Side-chain replacements in a minibinder against nucleoid-associated protein A9Q93_01925

The target was the nucleoid-associated protein A9Q93_01925 from Nonlabens.

Target sequence: MFGDISGMMGKLKETQQKVEDTKKRMDTVLIDEQSSDGLLKVTVTASRTIKNIIVADELLEDKEQLEDYLVMVTNKALSKAEGIYDAEVAAVAKDGMPNIPGMDMFK

Starting binder sequence: RRRRRRRLRRHGGLSPAERRRLRREIRYSEREARRYRMAKERFERLAASGSGNPEMKRIAAEMAGIFEKGYESRANLARDELDD

Predicted structure:
């Protein structure tokens, strides 16, 4: 009985550490997005930091179009980053969780 | 040509089976997200009660919150694919 509870706490703390390590790793995972015409490209990390923006010369001719593209493509990249971050952290947590009697929702 | 092929697939629409699969994924993921939100709240209450092992319950609540967010994101991705 003591070993079961102590073992569960140890596994939970191990999983907590793996989750934190995974969150840090998300700083290095790159996500690229672009407009449908390819004139704007945005790179973000899975931790939602913007790393790079590449603007085609054609967009420089219309400032308002460029501003609209920036909003659309950047938000799309950040939304994708959020999805990847949440999925990866959840997968690591799920893989590391111990079986807790009467609590099968973590499987 | 690859881009045009992808547009034709999206423009021709997802098949009824693909749409049904995505709707099932959304319903499933939202159900799981709610289940884990309820579990998180239950563990938070148990940890606040102070009985037993409150730290274990706090960590369990944290993990349930992570699962809730994961399923919310799965639902959002499926929704985006359906509406694309």
């Amino acid at each position: 009985m003591f070993g079961d509870i102590s073992g569960m706490m140890g596994k939970l703390k191990e999983t907590q550490q793996k989750v934190e390590d995974t969150k840090k790793r998300m700083d290095t995972v790159l996500i690229d997005e672009q407009s449908s015409d390819g004139l704007l490209k945005v790179t973000v990390t899975a931790s939602r930091t913007i790393k790079n923006i590449i603007v085609a010369d054609e967009l420089l001719e219309d400032k308002e179009q460029l501003e609209d593209y920036l909003v659309m493509v950047t938000n799309k990249a950040l939304s994708k980053a959020e999805g990847i971050y949440d999925a990866e952290v959840a997968a690591v947590a799920k893989d590391g969780m111990p079986n807790i009697p009467g609590m099968d929702m973590f499987k | 040509r690859r881009r045009r092929r992808r547009r034709l697939r999206r423009h021709g629409g997802l098949s009824p089976a693909e749409r049904r699969r995505l709707r099932r994924e959304i319903r499933y993921s939202e159900r799981e997200a709610r289940r884990y939100r309820m579990a998180k709240e239950r563990f938070e209450r148990l940890a606040a009660s102070g009985s037993g092992n409150p730290e274990m319950k706090r960590i369990a609540a944290e993990m349930a919150g992570i699962f809730e967010k994961g399923y919310e994101s799965r639902a959002n991705l499926a929704r985006d694919e359906l509406d694309d």

All structures and binding effects described here, however plausible, were computed rather than measured.

1. The first step made the replacement Gly70→His in helix 2 of the binder, where glycine had only grazed target Asp86 and Ala90. Predicted affinity rose above that of the starting design, and the variant became the baseline for subsequent steps. His70 rested against target Ala87 and Ala90, and in the shifted pose binder Leu77 reached target Ser79 while binder Phe67 left target Met97. The ring probably covered a surface that the small alanines left accessible and glycine could not fill.

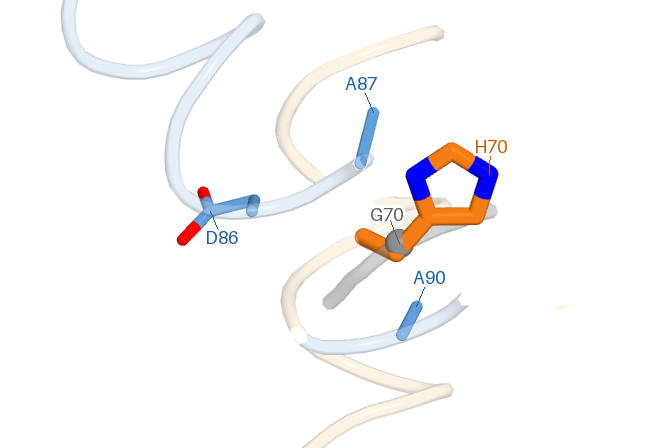
Gly70→His is shown with the old residue in gray, the new side chain in orange, and target Asp86, Ala87 and Ala90 in blue. Dashes in these pictures mark polar contacts in a single prediction; the discussion ignores those that don't recur across predictions.

2. Ala17→Glu/Phe43→Tyr/Met56→Phe/Tyr71→Ala altered both binder helices. Phe43 had touched target Met103, and Met56 had lain against target Met8, Met9 and Leu12, while the other two had no stable partner. With these replacements, the binder was predicted to grip about as tightly as the baseline, which was retained. The pose moved, and Tyr43 met target Ile100 and hydrogen-bonded to the backbone of Pro101. Phe56 kept the methionine's partners, suggesting that a phenyl ring could serve on this nonpolar patch.

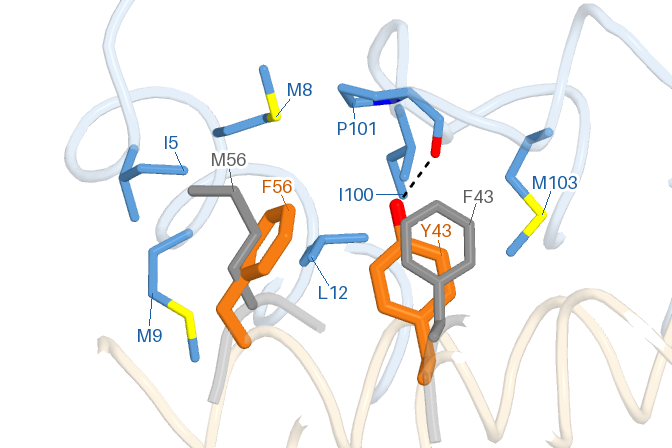
Met56→Phe and Phe43→Tyr are shown with target Met8, Met9, Leu12, Ile100, Pro101 and Met103.

3. Arg7→Lys/Arg35→Met/Lys57→Ser/Met63→Phe included binder Met63, which lay in helix 2 against target Thr15, Gln16 and Met97. Of the others, only Arg35 had brushed the target, at Met105. The predictions suggested no real difference in affinity, and the baseline stood. Phe63 preserved the methionine's contacts and added target Leu12, while a change of pose took binder positions 35, 36 and 39 away from target Met105. Either these changes offset each other or none mattered much.

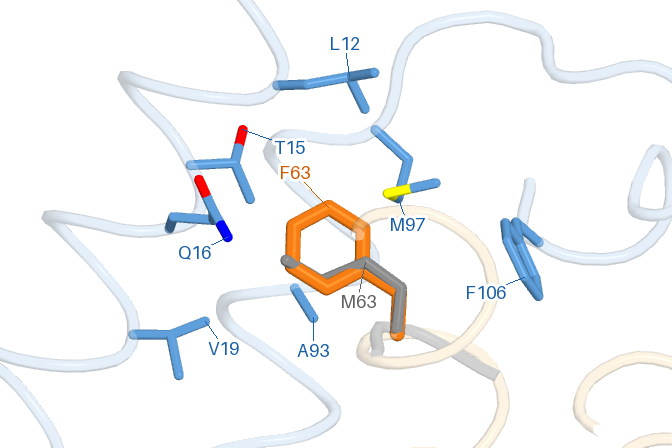
Met63→Phe is shown among target Leu12, Thr15, Gln16 and Met97.

4. Met63→Gln placed a polar amide at the binder position that bridged target Thr15, Gln16 and Met97. Computationally, this variant bound less favorably than the baseline, and it was discarded. Gln63 retained only Met97, and the binder resettled, losing contacts with target Met105 while gaining others with Met103 and Ile5. Glutamine approaches methionine in length, so the likely difficulty was polarity: an amide is costly to remove from water without hydrogen-bonding partners.

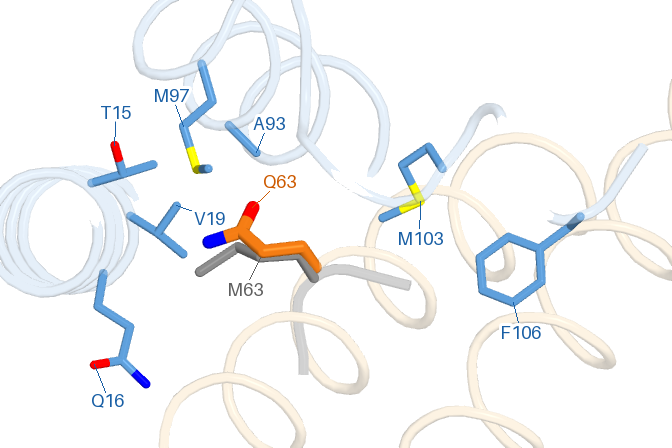
Met63→Gln is shown with target Thr15, Gln16, Met97 and Met103.

5. Ala39→Val enlarged a residue in binder helix 1 that sat against target Met105. When it was introduced, modelled binding stayed about the same, and alanine was kept. Val39 touched target Met103 instead, and binder Phe43 reached target Ile100. However, binder Tyr36 lost its hydrogen bond to the target Met105 backbone, and binder Phe67 parted from target Phe106. The extra bulk appeared to redistribute contacts without improving the fit.

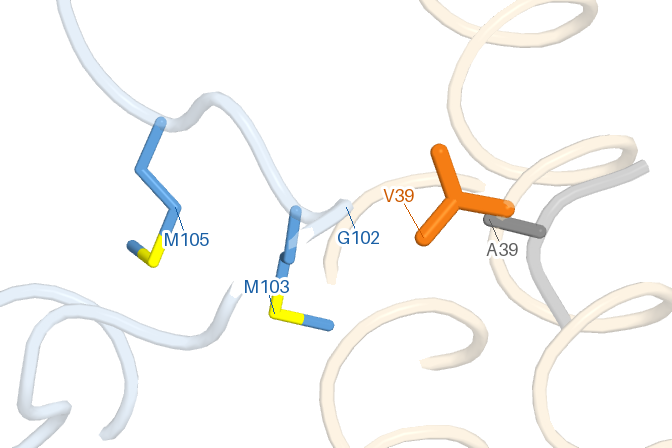
Ala39→Val is shown beside target Gly102, Met103 and Met105.

6. Arg7→Gly removed a charged side chain from the binder's N-terminal loop, where it had made no lasting contact with the target. Predicted binding moved in neither direction, leaving the baseline in place. Glycine also found no partner, so neither the lost charge nor the added flexibility seemed to matter in this setting.

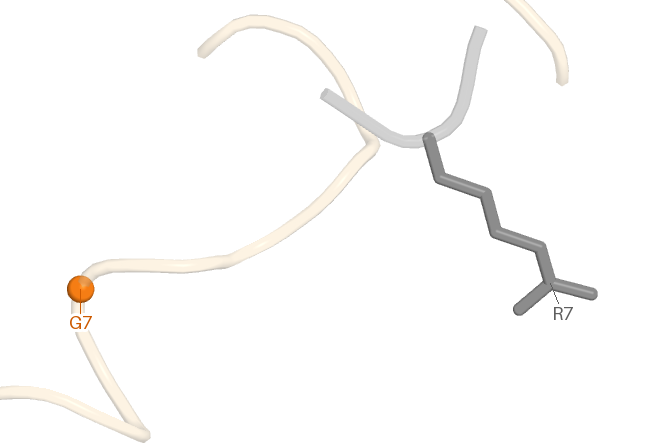
Arg7→Gly is shown with the old binder laid onto the new pose and no target residue near enough to draw.

7. Met63→Phe was next made alone, at the binder position facing target Thr15, Gln16 and Met97. Predicted affinity was essentially unchanged, and methionine remained. The ring again held those partners and reached target Leu12, while the altered pose brought binder Arg10 near the like-charged target Lys76. Read alongside step 4, this suggested that the site accepted a large nonpolar side chain more readily than a polar one.

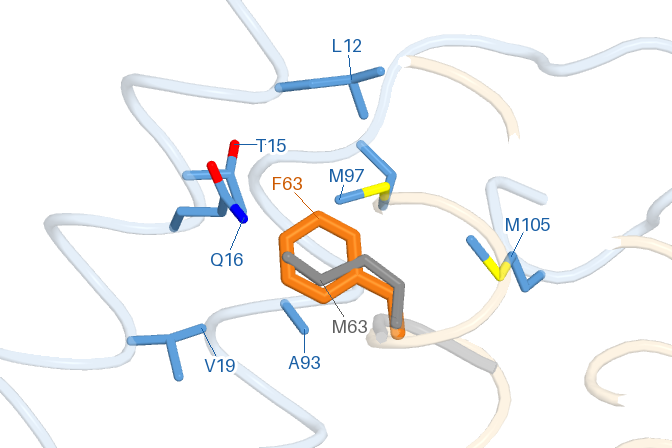
Met63→Phe is shown with target Leu12, Thr15, Gln16, Val19 and Met97.

8. Phe43→Glu/Ile59→Val/Phe67→Glu/Lys69→Ala changed four interface residues of the binder. Phe43 had touched target Met103; Ile59, target Leu12 and Gln16; and Phe67, target Ala90, Ala93, Lys94 and Phe106. Lys69 had formed salt bridges with target Glu82 and Asp86. The variant was predicted to hold the target far more loosely than the baseline and was rejected. It could not be placed reliably, so its contacts were unknown. Carboxylates facing nonpolar surfaces, a shorter side chain at 59 and the missing salt bridges were all plausible causes, but could not be separated.

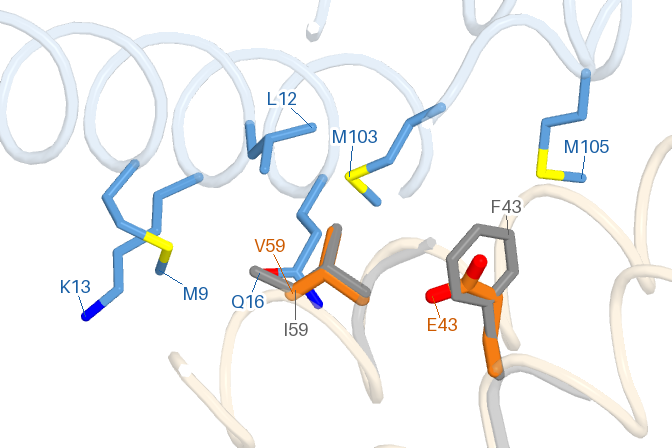
Ile59→Val and Phe43→Glu are shown with the variant laid onto the earlier pose, near target Leu12, Gln16, Met103 and Met105.

9. Arg5→Tyr changed a binder loop residue that had no regular partner on the target. The computed result indicated little or no change in affinity, and the replacement was not adopted at this step. Tyr5 settled against target Met72. Aromatic rings often pair well with methionine, but an isolated contact from a presumably mobile loop may have been worth little.

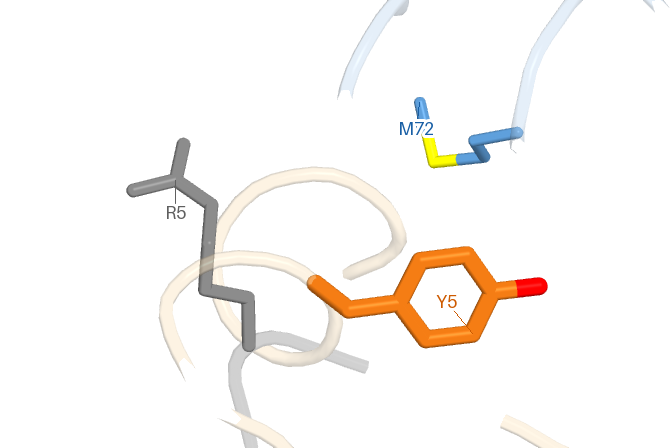
Arg5→Tyr is shown beside target Met72, with the old binder laid onto the new pose.

10. Ile59→Gln/Ala60→Phe/Met63→Asn/His70→Gly ran along binder helix 2. Ile59 had contacted target Leu12 and Gln16; Ala60, target Met103; Met63, target Thr15, Gln16 and Met97; and His70, target Ala87 and Ala90. In the calculation, the variant bound much less favorably than the baseline, and it was dropped. No dependable pose emerged. The set reversed step 1 and made position 63 polar, as in step 4, both likely liabilities. The separate effects of Gln59 and the bulky Phe60 remained unknown.

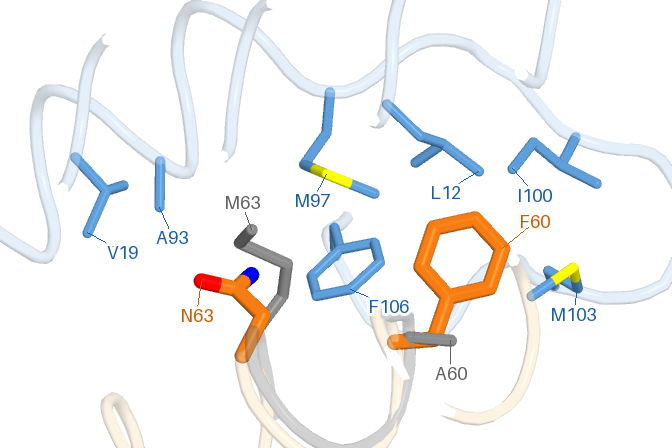
Met63→Asn and Ala60→Phe are shown with the variant laid onto the earlier pose, near target Leu12, Met97, Ile100, Met103 and Phe106.

11. Leu77→Ile moved the branch point of a side chain late in binder helix 2 that had leaned on target Ser79. Its introduction left predicted binding much as before, and leucine was retained. Ile77 only skimmed target Gly83, while binder Met63 gained contact with target Val19. The precise shape of this outlying side chain was apparently unimportant.

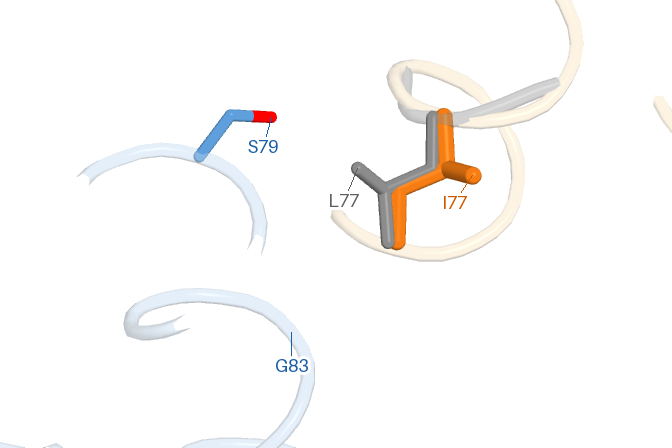
Leu77→Ile is shown with target Ser79 and Gly83.

12. Met56→Asn/Glu62→Thr/Lys69→Arg/His70→Lys also lay in binder helix 2. Met56 had covered target Met8, Met9 and Leu12, and Glu62 had hydrogen-bonded to target Gln16, close to the like-charged Glu20. Lys69 had paired with target Glu82 and Asp86, and His70 with target Ala87 and Ala90. The direction of predicted binding was sharply downward, and the baseline stood. Asn56 lost target Met8, Lys70 lost target Ala87, and Thr62 and Arg69 barely reached target Gln16 and Asp86, respectively. Binder Glu55 and Ile59 also lost some packing. The damage was probably cumulative, and conserving the charge at 69 did not conserve its salt bridges.

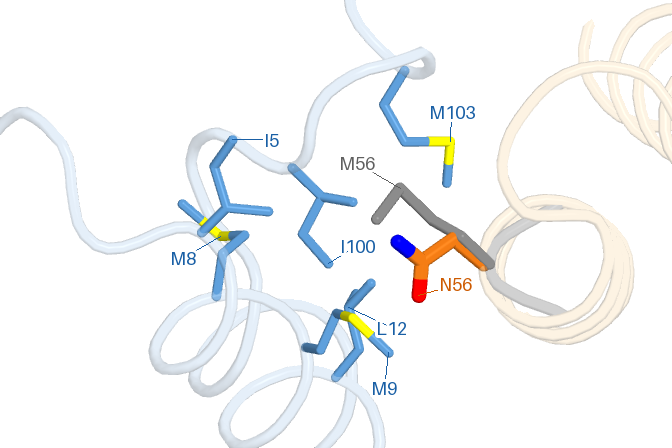
Met56→Asn is shown with target Ile5, Met8, Met9 and Leu12.

13. Arg9→Met/Met56→Trp/Glu62→Thr/Ser73→Arg combined an unengaged binder loop position with three in helix 2. Met56 had rested on target Met8, Met9 and Leu12, while Glu62 and Ser73 had hydrogen-bonded to target Gln16 and Asp86, respectively. Predicted affinity fell steeply, and none was kept. Trp56 held the same partners, Thr62 and position 9 had none, and Arg73 formed a salt bridge with target Glu82 and a hydrogen bond to the Ser79 backbone. The pose shifted, costing binder Glu55, His70 and Leu77 some packing. The larger side chains may have displaced the helix, or the missing bond to Gln16, also absent in step 12, may have mattered.

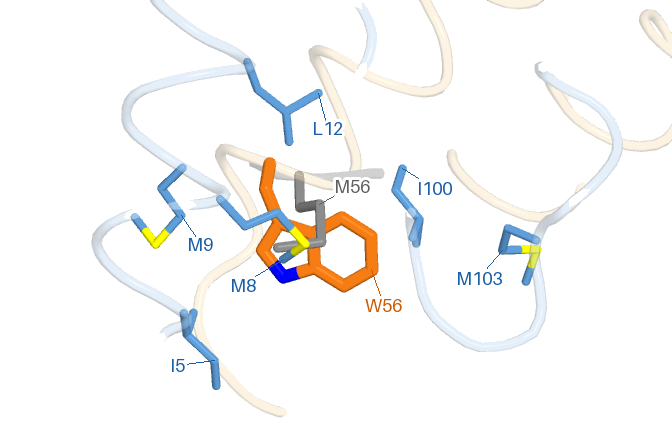
Met56→Trp is shown with target Ile5, Met8, Met9 and Leu12.

14. Ser15→Thr added a methyl group to a binder loop residue with no persistent target contact. Once it was made, the binder was expected to hold the target about as firmly as the baseline, which was unchanged. Threonine likewise stayed clear of the interface, the probable reason for the neutral result.

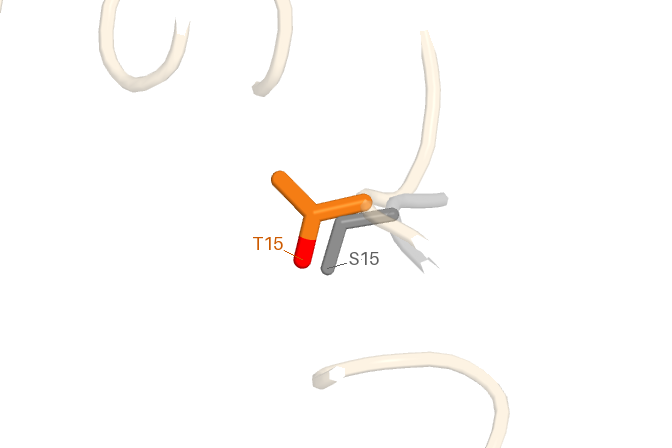
Ser15→Thr is shown with no target residue close enough to draw.

15. Met63→Ile returned to the binder position spanning target Thr15, Gln16 and Met97. The prediction pointed to a loss in affinity, so methionine stayed. Ile63 touched target Met97 and Phe106 but no longer Thr15 or Gln16, and in the shifted pose binder Ile66 left target Ala93. Hydrophobicity alone thus seemed insufficient. Methionine and phenylalanine both reached across to Thr15 and Gln16, whereas the shorter, β-branched isoleucine, like the polar glutamine, did not.

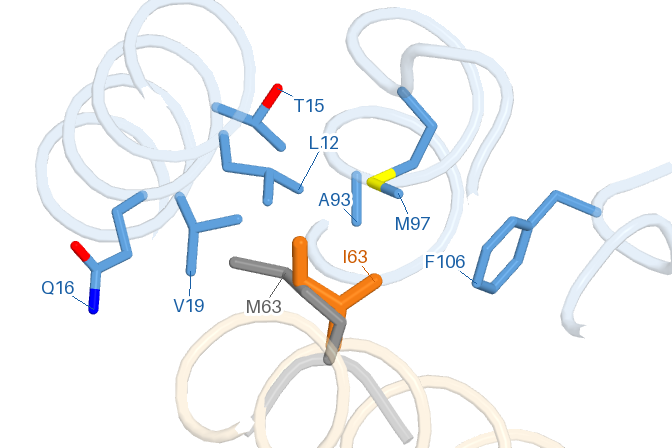
Met63→Ile is shown among target Thr15, Gln16, Met97 and Phe106.

16. Arg35→Lys conserved the charge of a residue in binder helix 1 that had lightly touched target Met105. Computationally, the variant bound comparably to the baseline and was not carried forward. Lys35 had no stable partner, and as the pose moved, binder Tyr36 lost its hydrogen bond to the Met105 backbone and binder Ala39 drew away from the same residue. As in steps 2 and 3, these interactions appeared to contribute little.

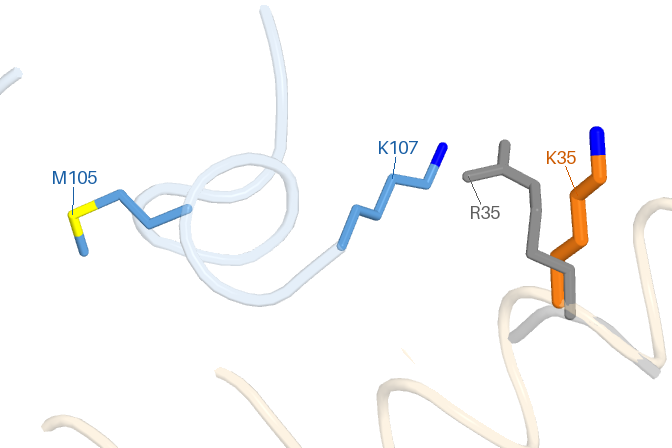
Arg35→Lys is shown near target Met105 and Lys107.

17. Phe43→Ile/Glu55→Pro/Met56→Asp/Phe67→Tyr involved both binder helices. Phe43 had contacted target Met103, and Glu55 had touched target Met9 and formed a salt bridge with Lys13. Met56 had met target Met8, Met9 and Leu12, and Phe67 target Ala90, Ala93, Lys94 and Phe106. When these replacements were introduced, modelled binding weakened greatly, and the baseline was kept. In a shifted pose, Tyr67 hydrogen-bonded to the backbone of target Lys94 and Met97, but Pro55 disengaged, Asp56 kept only target Met9, and Ile43 merely brushed target Ile100 and Pro101. The new bonds presumably could not offset the reduced packing, the lost salt bridge and a charge on a nonpolar patch.

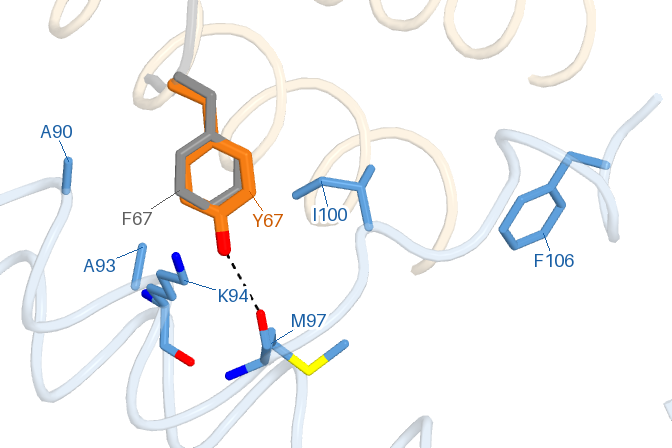
Phe67→Tyr is shown with target Ala93, Lys94, Met97, Ile100 and Phe106.

18. Arg24→Glu reversed a charge in binder helix 1 at a position without sustained target contact. Predicted binding showed no clear movement, and arginine was retained. Glu24 remained unengaged, although binder Met56 and Met63 gained contacts with target Ile100 and Ala93, respectively. Nothing at position 24 explained those distant changes.

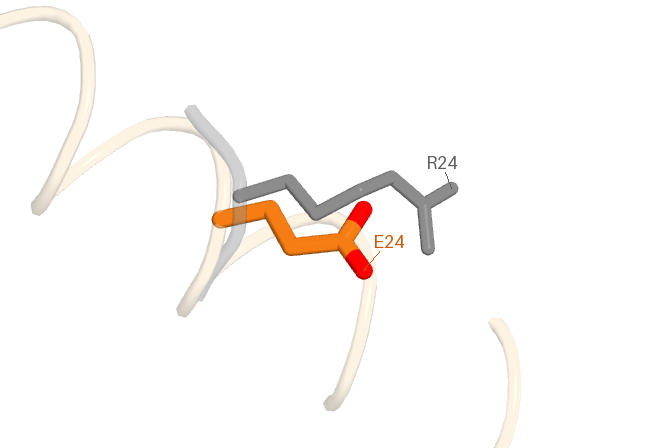
Arg24→Glu is shown with no target residue close enough to draw.

19. Arg5→Tyr/Arg7→Gly/Ala60→Leu/Asp80→Glu joined two earlier loop replacements with two in binder helix 2. Neither arginine had a steady partner, Ala60 had touched target Met103, and Asp80 had grazed target Ser79. Predicted affinity rose, and all four entered the baseline. Tyr5 lay against target Met72, the Gly7 backbone hydrogen-bonded to target Ser36, and Glu80 hydrogen-bonded to target Ser79. Leu60 nestled among target Leu12, Ile100 and Phe106. Since each loop replacement had been neutral alone, fuller nonpolar packing at 60 and the longer reach of Glu80 were plausible explanations. Neither was isolated, however, and the loop changes may have helped in combination.

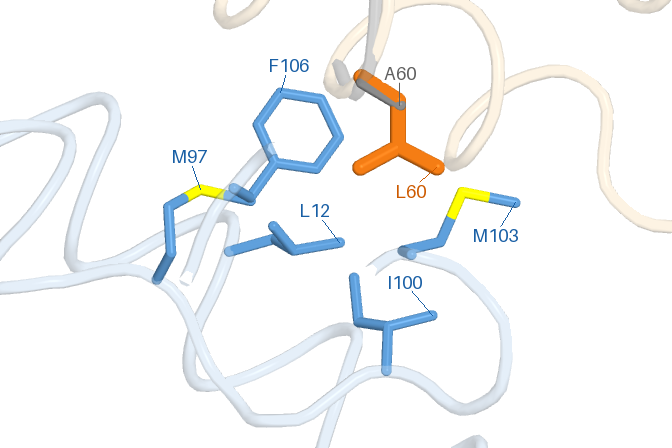
Ala60→Leu is shown among target Leu12, Met97, Ile100, Met103 and Phe106.

The best design overall carried Arg5→Tyr/Arg7→Gly/Ala60→Leu/Gly70→His/Asp80→Glu. It was predicted to bind far better than the starting design, and its interface was modelled with confidence.

Final binder sequence: RRRRYRGLRRHGGLSPAERRRLRREIRYSEREARRYRMAKERFERLAASGSGNPEMKRILAEMAGIFEKHYESRANLAREELDD

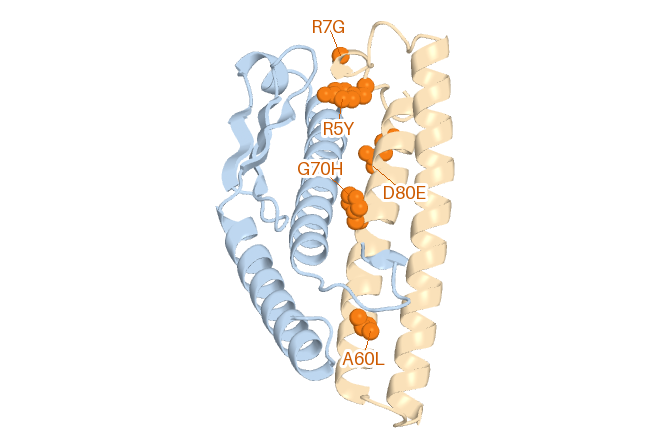
The whole final complex is shown with the target in pale blue, the binder in pale orange and the side chains that differ from the start as orange spheres.

Taken together, the predictions favored a long, mainly nonpolar face on binder helix 2. Met56, Ile59 and Leu60 covered the target's surface from Ile5 to Gln16, with Leu60 also reaching target Ile100 and Phe106. Binder Ile66 and Phe67 continued that face over target Val19, Val89, Ala90, Ala93 and Lys94. The clearest evidence came from single replacements: position 63 favored a nonpolar side chain with the reach of methionine or phenylalanine, and position 70 favored histidine over glycine against target Ala87 and Ala90. From helix 1, binder Phe43 supplied an aromatic ring against target Met103 and Phe106, while loop residues Tyr5 and Leu8 met target Met72.

Around this face, the favored design paired binder Glu55 with target Lys13, Glu62 with target Gln16, Lys69 and Ser73 with target Asp86, and Glu80 with target Ser79, although none of these was tested alone. Single changes away from the interface, or near target Met105, made little predicted difference. The predictions disfavored glutamine and isoleucine at 63. They disfavored still more strongly the combinations that put polar or charged residues on the nonpolar face or removed its flanking polar bonds, even where new hydrogen bonds or salt bridges formed elsewhere.